# Shaping a small binder around a target methionine

A methionine on one of the target's helices sits in the middle of this binding site, with side chains from two binder helices gathered around it. The target is a protein annotated as a polyketide cyclase / dehydrase and lipid transport protein, and the binder is a 63-residue minibinder.

Target sequence: MDPMTGPDPTPETTSTDATPTSKVVSASREIAAPADVIFELIANPVAQVRWDGNDNLAAAPVDERIHNRGDMFAMILTTEGQVRENHVVEFEEGRRIAWMPAEPGRPPFGQLWRWELEPIDPQHTLVTHTYDWTRLETHVPMRVARAEATGVANLAASLDRLAELAEAVESG

Starting binder: SNRILTREETRALGRELFKEFGVDDERIFAALARILAEMGLNYDEARKEFIESLEFYFKHPGQ

Predicted starting complex, target first:
């Protein structure tokens, strides 16, 4: 029995971030740019170094845009030239792209990063970024710990930087 | 000793090692300490797991 209805002066988003044990987290932001402009920044691995909010990417060794489900792109990490292969598992031009990271030549770990774009009007797009680690392999404790530590703030950082880049293109 | 560490002992060991390696990330610490405590490790095993995990942390930034 709830004895009290507390004051509700500000509608807050009820937890859009999952609990610490939840394995799917998302963040959204309206970006003042057309969906196709934003999608190009996401679909071009060379641009990821500029917007990725995890600050672990040094370069994309191949300057080639992602075009289809089934594509793979590599990223060089900031430490000792370690390489991550990203397998594209969802792709809808201008609307959706998702990939799963892996060690070179190995199957994906089980983490999934997704981007979804919903045009609001010709100059504004709602962008949703999702981290889904429901299938993550558990035999590397630090990888699991980092996944558990990844939250809305990490996703929001990528969204904020992406917005800055996309909105600069529109103003330039 | 082959005695399995308690959750509290595992956490205390992890705190010392995180400090030694210079990692100041409470969310990562809390998650890793819980995971390793659930593995049922003695002192030597837990120490090894923490050290290997901290070495991984620096080799694989932002995984």
């Amino acid at each position: 029995m709830d004895p009290m209805t507390g004051p509700d002066p500000t509608p807050e988003t009820t937890s859009t971030d999952a609990t610490p044990t939840s394995k799917v987290v998302s963040a959204s932001r309206e970006i003042a740019a057309p969906a196709d402009v934003i999608f190009e920044l996401i679909a071009n691995p060379v641009a990821q170094v500029r917007w990725d909010g995890n600050d672990n990417l040094a370069a994309a060794p191949v300057d080639e845009r992602i075009h289809n489900r089934g594509d793979m792109f590599a990223m060089i990490l900031t430490t000792e030239g370690q390489v991550r292969e990203n397998h594209v598992v969802e792709f809808e031009e201008g609307r959706r792209i998702a990939w799963m990271p892996a060690e070179p030549g190995r199957p994906p770990f089980g983490q999934l990063w997704r981007w979804e774009l919903e045009p609001i009007d010709p100059q504004h797009t709602l962008v949703t970024h999702t981290y889904d680690w429901t299938r993550l392999e558990t035999h590397v404790p630090m990888r699991v710990a980092r996944a558990e530590a990844t939250g809305v703030a990490n996703l929001a950082a990528s969204l904020d930087r992406l917005a800055e880049l996309a909105e600069a293109v529109e103003s330039g | 000793s082959n005695r399995i560490l308690t959750r509290e002992e595992t956490r205390a060991l992890g705190r010392e090692l995180f400090k030694e390696f210079g990692v100041d990330d409470e969310r990562i610490f809390a998650a890793l300490a819980r995971i390793l405590a659930e593995m049922g490790l003695n002192y030597d095993e837990a120490r090894k797991e923490f050290i290997e995990s901290l070495e991984f942390y620096f080799k694989h930034p932002g995984q």

All structures and binding effects described here are computer predictions, not laboratory measurements.

The methionine is target M142, in a helix running from P141 to A149. The binder's second and third helices lie against this stretch, while its tail reaches toward target N56, T79 and R84. Each round makes one or more swaps in the best design so far, and these are dropped unless described as kept.

## Round 1: L32Q

Is L32Q predicted to harm or help the complex?

Result: Harm, severely. Binder L32, in the second helix, rests against target P141, M142 and A145. With glutamine there, no reliable bound arrangement emerges. These nonpolar neighbours offer an amide little to bond with, so burying it is probably costly.

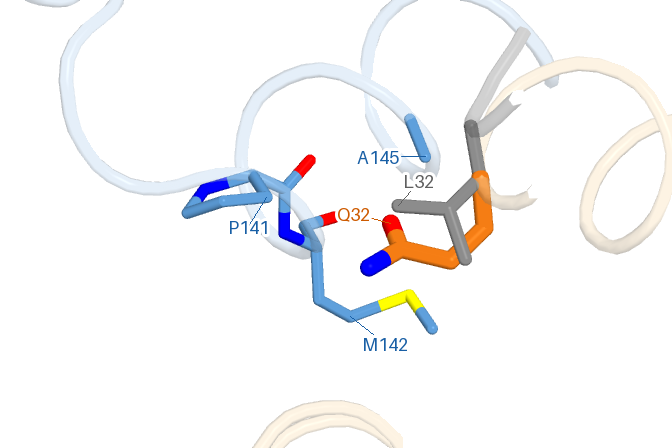
L32Q beside target P141, M142 and A145, with the old side chain gray, the new one orange and target residues blue. Throughout, dashed lines are the polar contacts of just the one model drawn; the discussion ignores those that don't recur across predictions.

## Round 2: I35K

Is the predicted effect of I35K on affinity positive, negative or null?

Result: Negative. A turn further along, binder I35 covers target V144 and A145. Lysine gives up both and only grazes target P141. Binder K59 gains a backbone hydrogen bond to target Q82, but this apparently cannot replace the hydrophobic packing.

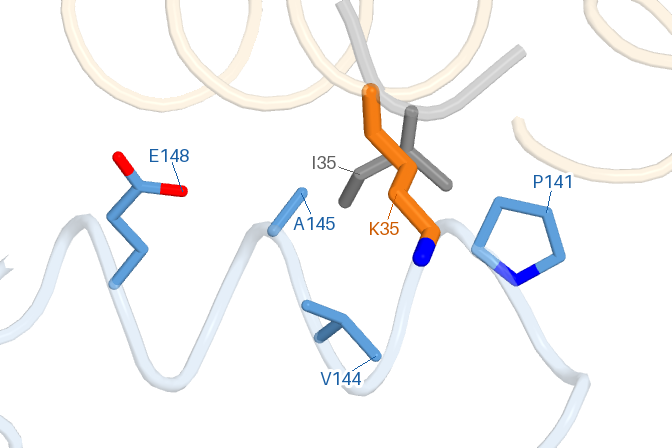
I35K with target P141, V144, A145 and E148.

## Round 3: L36E

Where is the L36E variant expected to stand against the best design so far?

Result: Far behind. Binder L36, also in the second helix, leans on the ring of target P141. The glutamate variant cannot be placed with confidence, plausibly because a carboxylate would shed water here without gaining a partner.

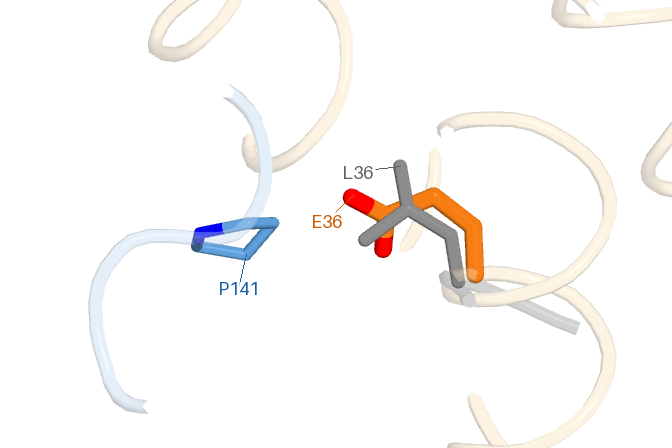
L36E near target P141, with the variant laid onto the earlier design's pose.

## Round 4: R34H

Is the R34H variant predicted to bind better or worse?

Result: Worse. From the second helix, binder R34 forms a salt bridge with target E148. Histidine, shorter and mostly uncharged, holds no lasting contact. Binder Q63 gains hydrogen bonds to target R84 and T150, yet the lost charge pair seems to matter more.

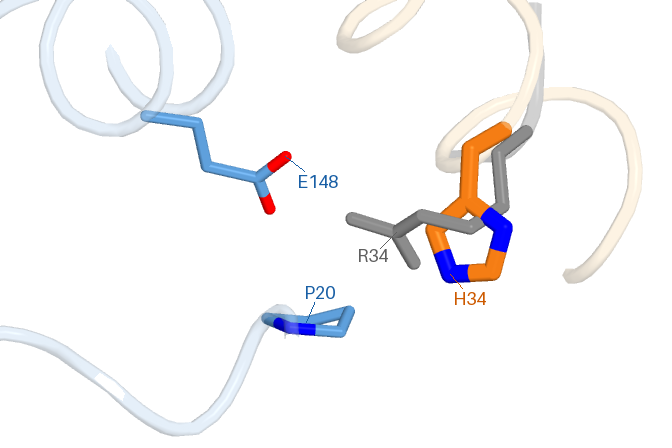
R34H with target P20 and E148.

## Round 5: R27W

Does R27W help or harm the modelled complex?

Result: It does great harm. Binder R27, early in the second helix, lies against target A149 and hydrogen-bonds to its backbone. Tryptophan merely brushes that residue, and binder P61 loses its backbone bond to target N56. Arginine's flexible reach and polar tip probably suit this exposed backbone better than a rigid ring.

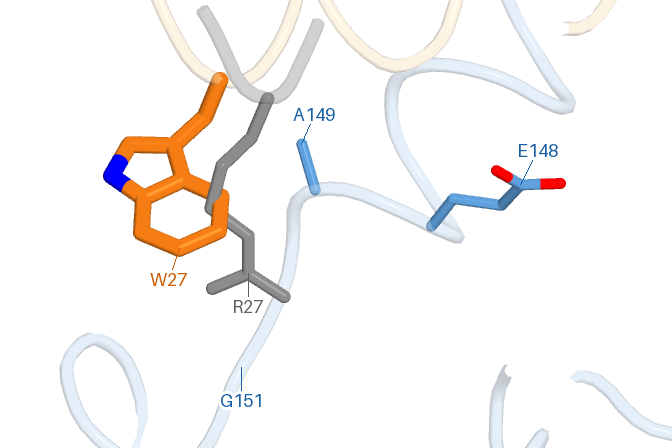
R27W with target E148, A149 and G151.

## Round 6: R27E, F58M and K59A

Is the combined effect of R27E, F58M and K59A on predicted affinity positive, negative or null?

Result: Negative. Glutamate cannot donate arginine's hydrogen bond and hardly reaches target A149. In the third helix, M58 loses the backbone bond that F58 makes to target T79, while A59, like K59, only skims target T79 and Q82. Either lost bond could contribute.

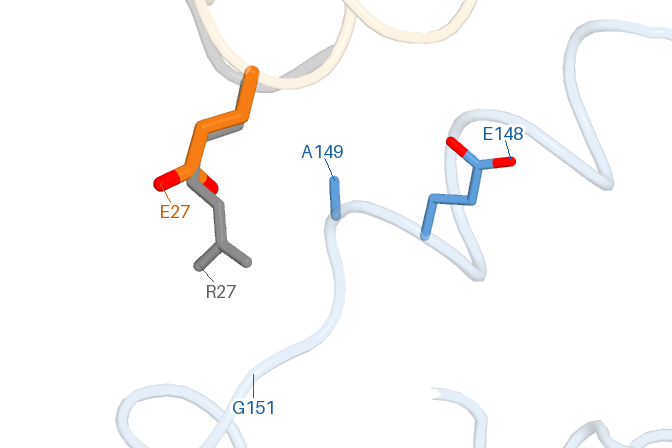
R27E with target E148, A149 and G151.

## Round 7: R27T, I28V and L32A

Where do the predictions place a variant with R27T, I28V and L32A?

Result: Far behind the best design so far. Binder I28 fits against target M142, R146 and A149, between the contacts of R27 and L32. All three side chains shrink, and no dependable pose remains. The second helix probably no longer fills the space against the target, though no single swap can be blamed.

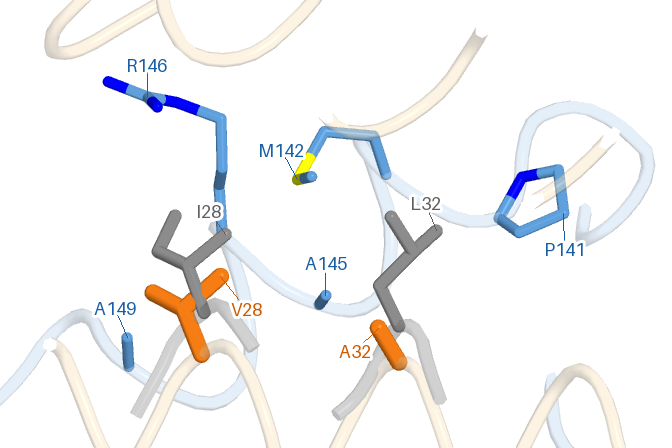
I28V and L32A with target P141, M142, A145, R146 and A149.

## Round 8: L32Y, L36I and E49Q

Should we expect better or worse binding with L32Y, L36I and E49Q?

Result: Much worse. Both leucines contact target P141, which E49, in the binder's third helix, only just reaches. The variant has no convincing placement. Tyrosine may crowd the space and isoleucine's branching may fit poorly, but these possibilities cannot be separated from each other or from the removed charge.

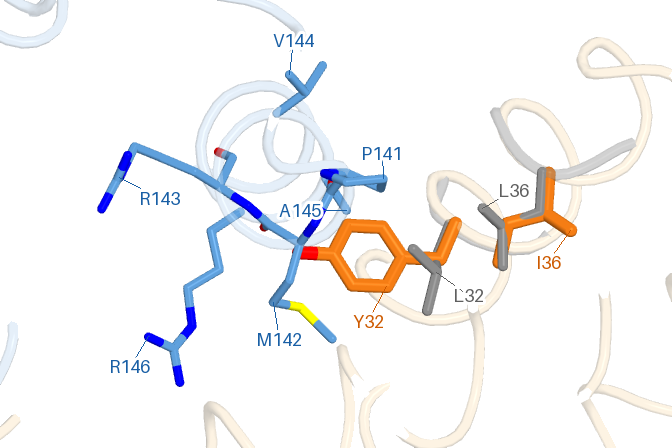
L32Y and L36I near target P141 through R146, with the variant laid onto the earlier design's pose.

## Round 9: A31H

Is A31H harmful or helpful to the predicted complex?

Result: Neither; it is roughly neutral and is not kept. Binder A31, in the second helix, touches target A145 and E148. Histidine retains both, reaches target A149 and hydrogen-bonds to E148, while binder P61 loses its bond to target N56. There seems to be room here, but extra contacts need not bring a net gain.

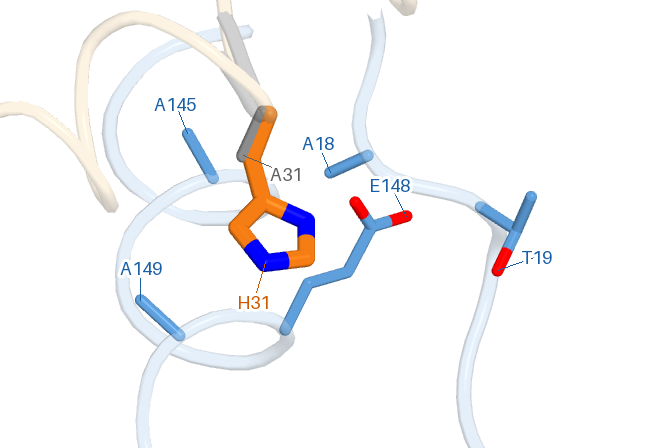
A31H with target A145, E148 and A149, the old binder laid onto the new pose.

## Round 10: S53P

Is the computed effect of S53P on affinity positive, negative or null?

Result: Strongly negative. Binder S53 sits against target M142 from within the third helix. With proline, the bound position becomes uncertain. Proline lacks the backbone NH that a helix relies on, so it may distort the surface presented to the methionine.

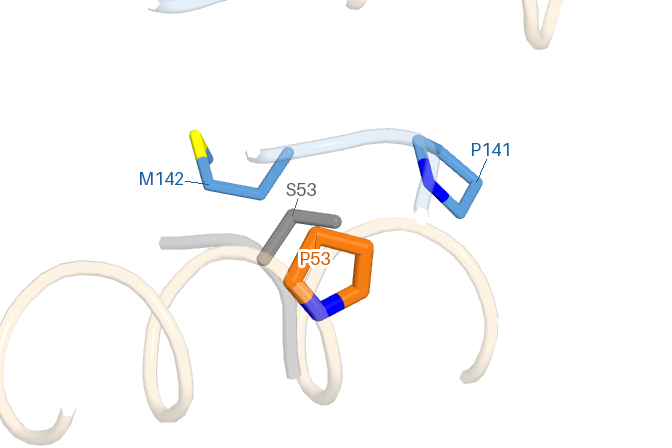
S53P with target P141 and M142.

## Round 11: I35R, S53G and F56Y

How does a variant with I35R, S53G and F56Y stand in predicted binding?

Result: Far behind. Binder R35 keeps target V144 and forms a salt bridge with E148, but loses A145. G53 all but leaves target M142. In the third helix, Y56 preserves the phenylalanine's contacts with target V140 and M142 and adds a hydrogen bond to R143. Lost packing, or a helix loosened by glycine, may outweigh the polar gains.

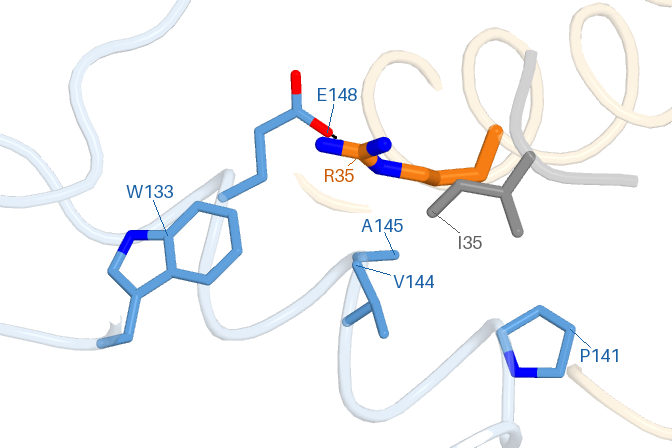
I35R with target P141, V144, A145 and E148.

## Round 12: R27I, Y57F and G62E

Would R27I, Y57F and G62E give better or worse modelled binding?

Result: Far worse. Binder I27 still touches target A149 but cannot hydrogen-bond through its side chain. F57, in the third helix, keeps target M142 and the backbone bond to R146, but loses tyrosine's packing against R146. In the tail, E62 retains glycine's backbone bond to target N56, while P61 loses its own. The whole binder also shifts, leaving the cause unresolved.

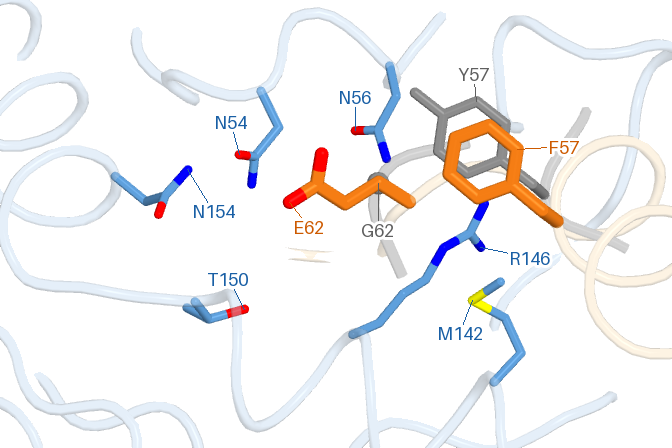
G62E and Y57F with target N56, M142 and R146.

## Round 13: I35R

Is I35R alone predicted to harm or help the complex?

Result: Harm. Arginine lies against target P141 and V144, loses A145 and makes no salt bridge this time. Binder K59 and Q63 gain bonds to target Q82 and T150, while P61 loses its bond to target N56. As with lysine, a long charged chain seems a poor substitute for compact isoleucine. The drop is smaller than in round 11, suggesting that the other swaps there added a cost.

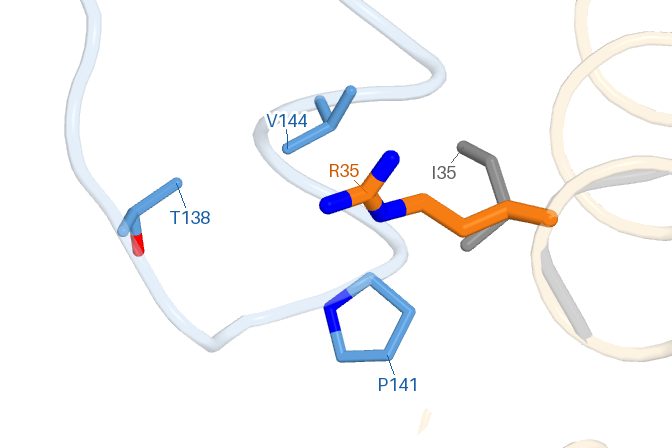
I35R with target T138, P141 and V144, the old binder laid onto the new pose.

## Round 14: F58T, H60Y and P61S

Are F58T, H60Y and P61S together expected to have a positive, negative or null effect on affinity?

Result: Strongly negative. Binder T58 loses the backbone bond to target T79. In the tail, Y60 keeps histidine's backbone bond to target R146 and adds contact with Q82. S61 loses proline's bond to target N56 and only grazes T79 and R146. Without proline's rigid ring the tail may be less well organised, although the swaps are not tested separately.

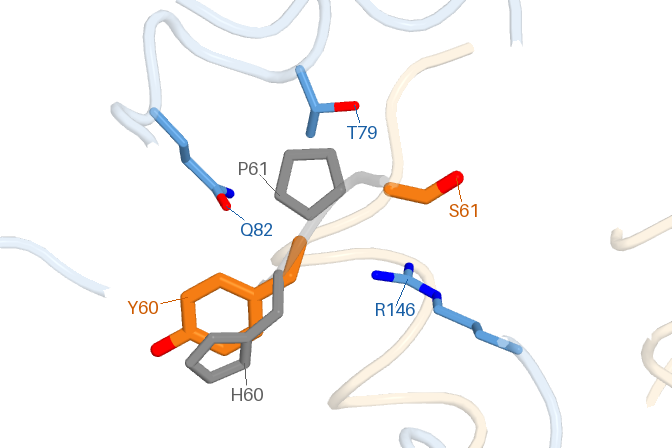
H60Y and P61S with target T79, Q82 and R146, the old binder laid onto the new pose.

## Round 15: L36P, F56M and P61Y

Where does modelling put L36P, F56M and P61Y relative to the best design so far?

Result: Far behind. The original residues meet target P141, the V140/M142 pair and the N56/T79 pair, respectively, and the variant finds no trustworthy pose. Proline in the second helix is a plausible cause, but so is losing the aromatic ring or the tail's stiffness.

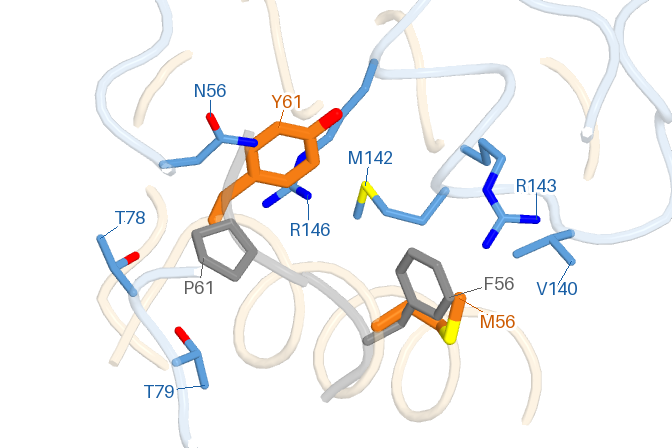
P61Y and F56M near target N56, T79, V140 and M142, with the variant laid onto the earlier design's pose.

## Round 16: F58D

Is the F58D variant expected to bind better or worse?

Result: Worse. Aspartate loses the backbone bond to target T79 and makes no stable contact. Binder K59 gains a bond to target Q82, while P61 loses its bond to target N56. Methionine and threonine also lose the T79 bond, so phenylalanine may help indirectly, by positioning the end of the helix.

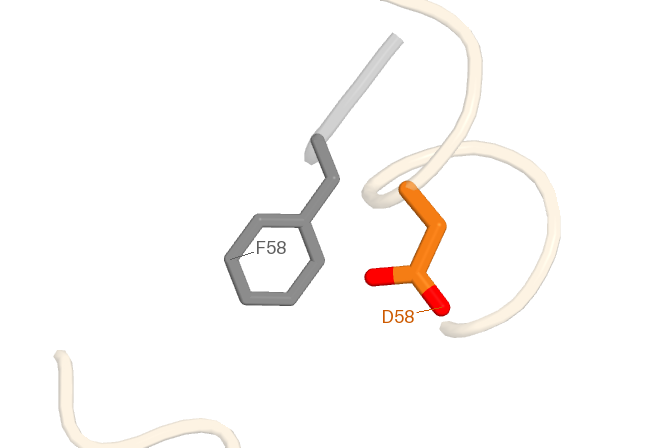
F58D, with no target residue close enough to be drawn.

## Round 17: A33F, H60D and Q63Y

Do A33F, H60D and Q63Y harm or help the computed complex?

Result: They help, and all three are kept. Binder position 33, in the second helix, has no regular target contact before or after. D60 retains the backbone bond to target R146 and adds a salt bridge with R84. Where Q63 simply rests on target R84, Y63 nestles among target L57, M75, L77, R84, N86 and W113, hydrogen-bonding to N86 and W99 and making a backbone bond with R84.

Binder K59 also gains a backbone bond to target T79, and P61 gains contact with target L77 while losing its bond to target N56. A better-anchored tail is the likely explanation, though no swap can take sole credit.

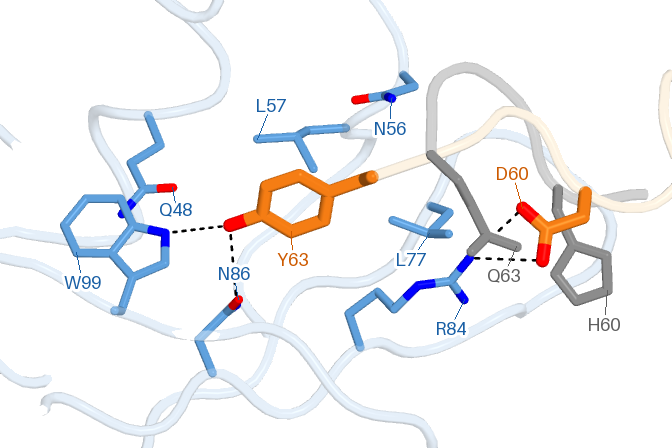
Q63Y and H60D with target L57, L77, R84, N86 and W99.

## Round 18: Y63D

Is the predicted effect of Y63D on affinity positive, negative or null?

Result: Positive, and the swap is kept. Aspartate trades tyrosine's broad packing for salt bridges with target R84 and R143. It also touches target P101, F109 and Q111, hydrogen-bonds to Q111 and makes a backbone bond with W113. Binder G62 gains a backbone bond to target R84. Pairing with the arginines apparently outweighs both the lost ring and a new like-charge approach between binder D60 and target E103.

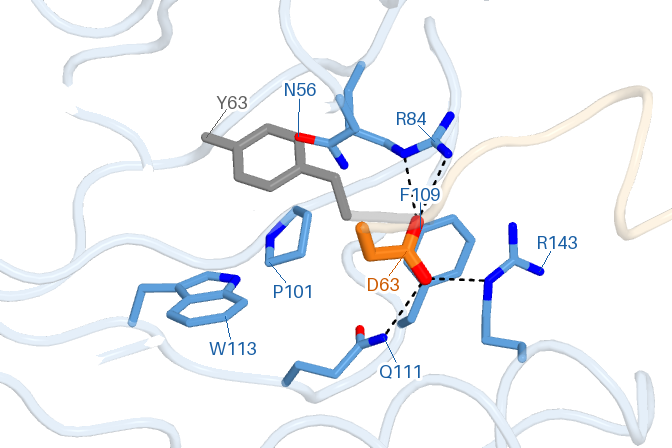
Y63D with target R84, P101, F109, Q111, W113 and R143.

## What this target wants from a binder

The best design overall carries A33F, H60D and Y63D, the last amounting to Q63D from the start. It is predicted to bind far better than the starting binder, with a confidently modelled interface.

Final binder: SNRILTREETRALGRELFKEFGVDDERIFAALFRILAEMGLNYDEARKEFIESLEFYFKDPGD

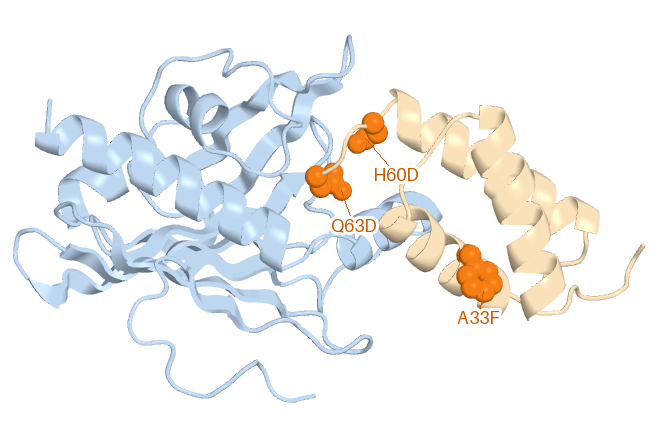
The final complex, with the target pale blue, the binder pale orange and side chains that differ from the start as orange spheres.

Against the target helix, the predictions favor a close hydrophobic fit. Binder L32, I35 and L36 each have single-swap evidence behind them. Binder I28, F56 and Y57 complete the cover around target M142 alongside small S53, though those three are changed only in combinations. At the edges, the predictions favor arginine at binder positions 27 and 34, facing the target's A149 backbone and E148. Position 31 tolerates alanine or histidine, and position 58 prefers phenylalanine to aspartate.

In the tail, the predictions favor acidic side chains facing target R84 and R143, with P61 and G62 retained between them. Aspartate at binder position 63 has direct support, whereas D60 and F33 arrive only as part of a group.

The modelling argues against polar or charged side chains on the hydrophobic patch, proline within the contacting helices, and giving up the edge arginines' polar bonds.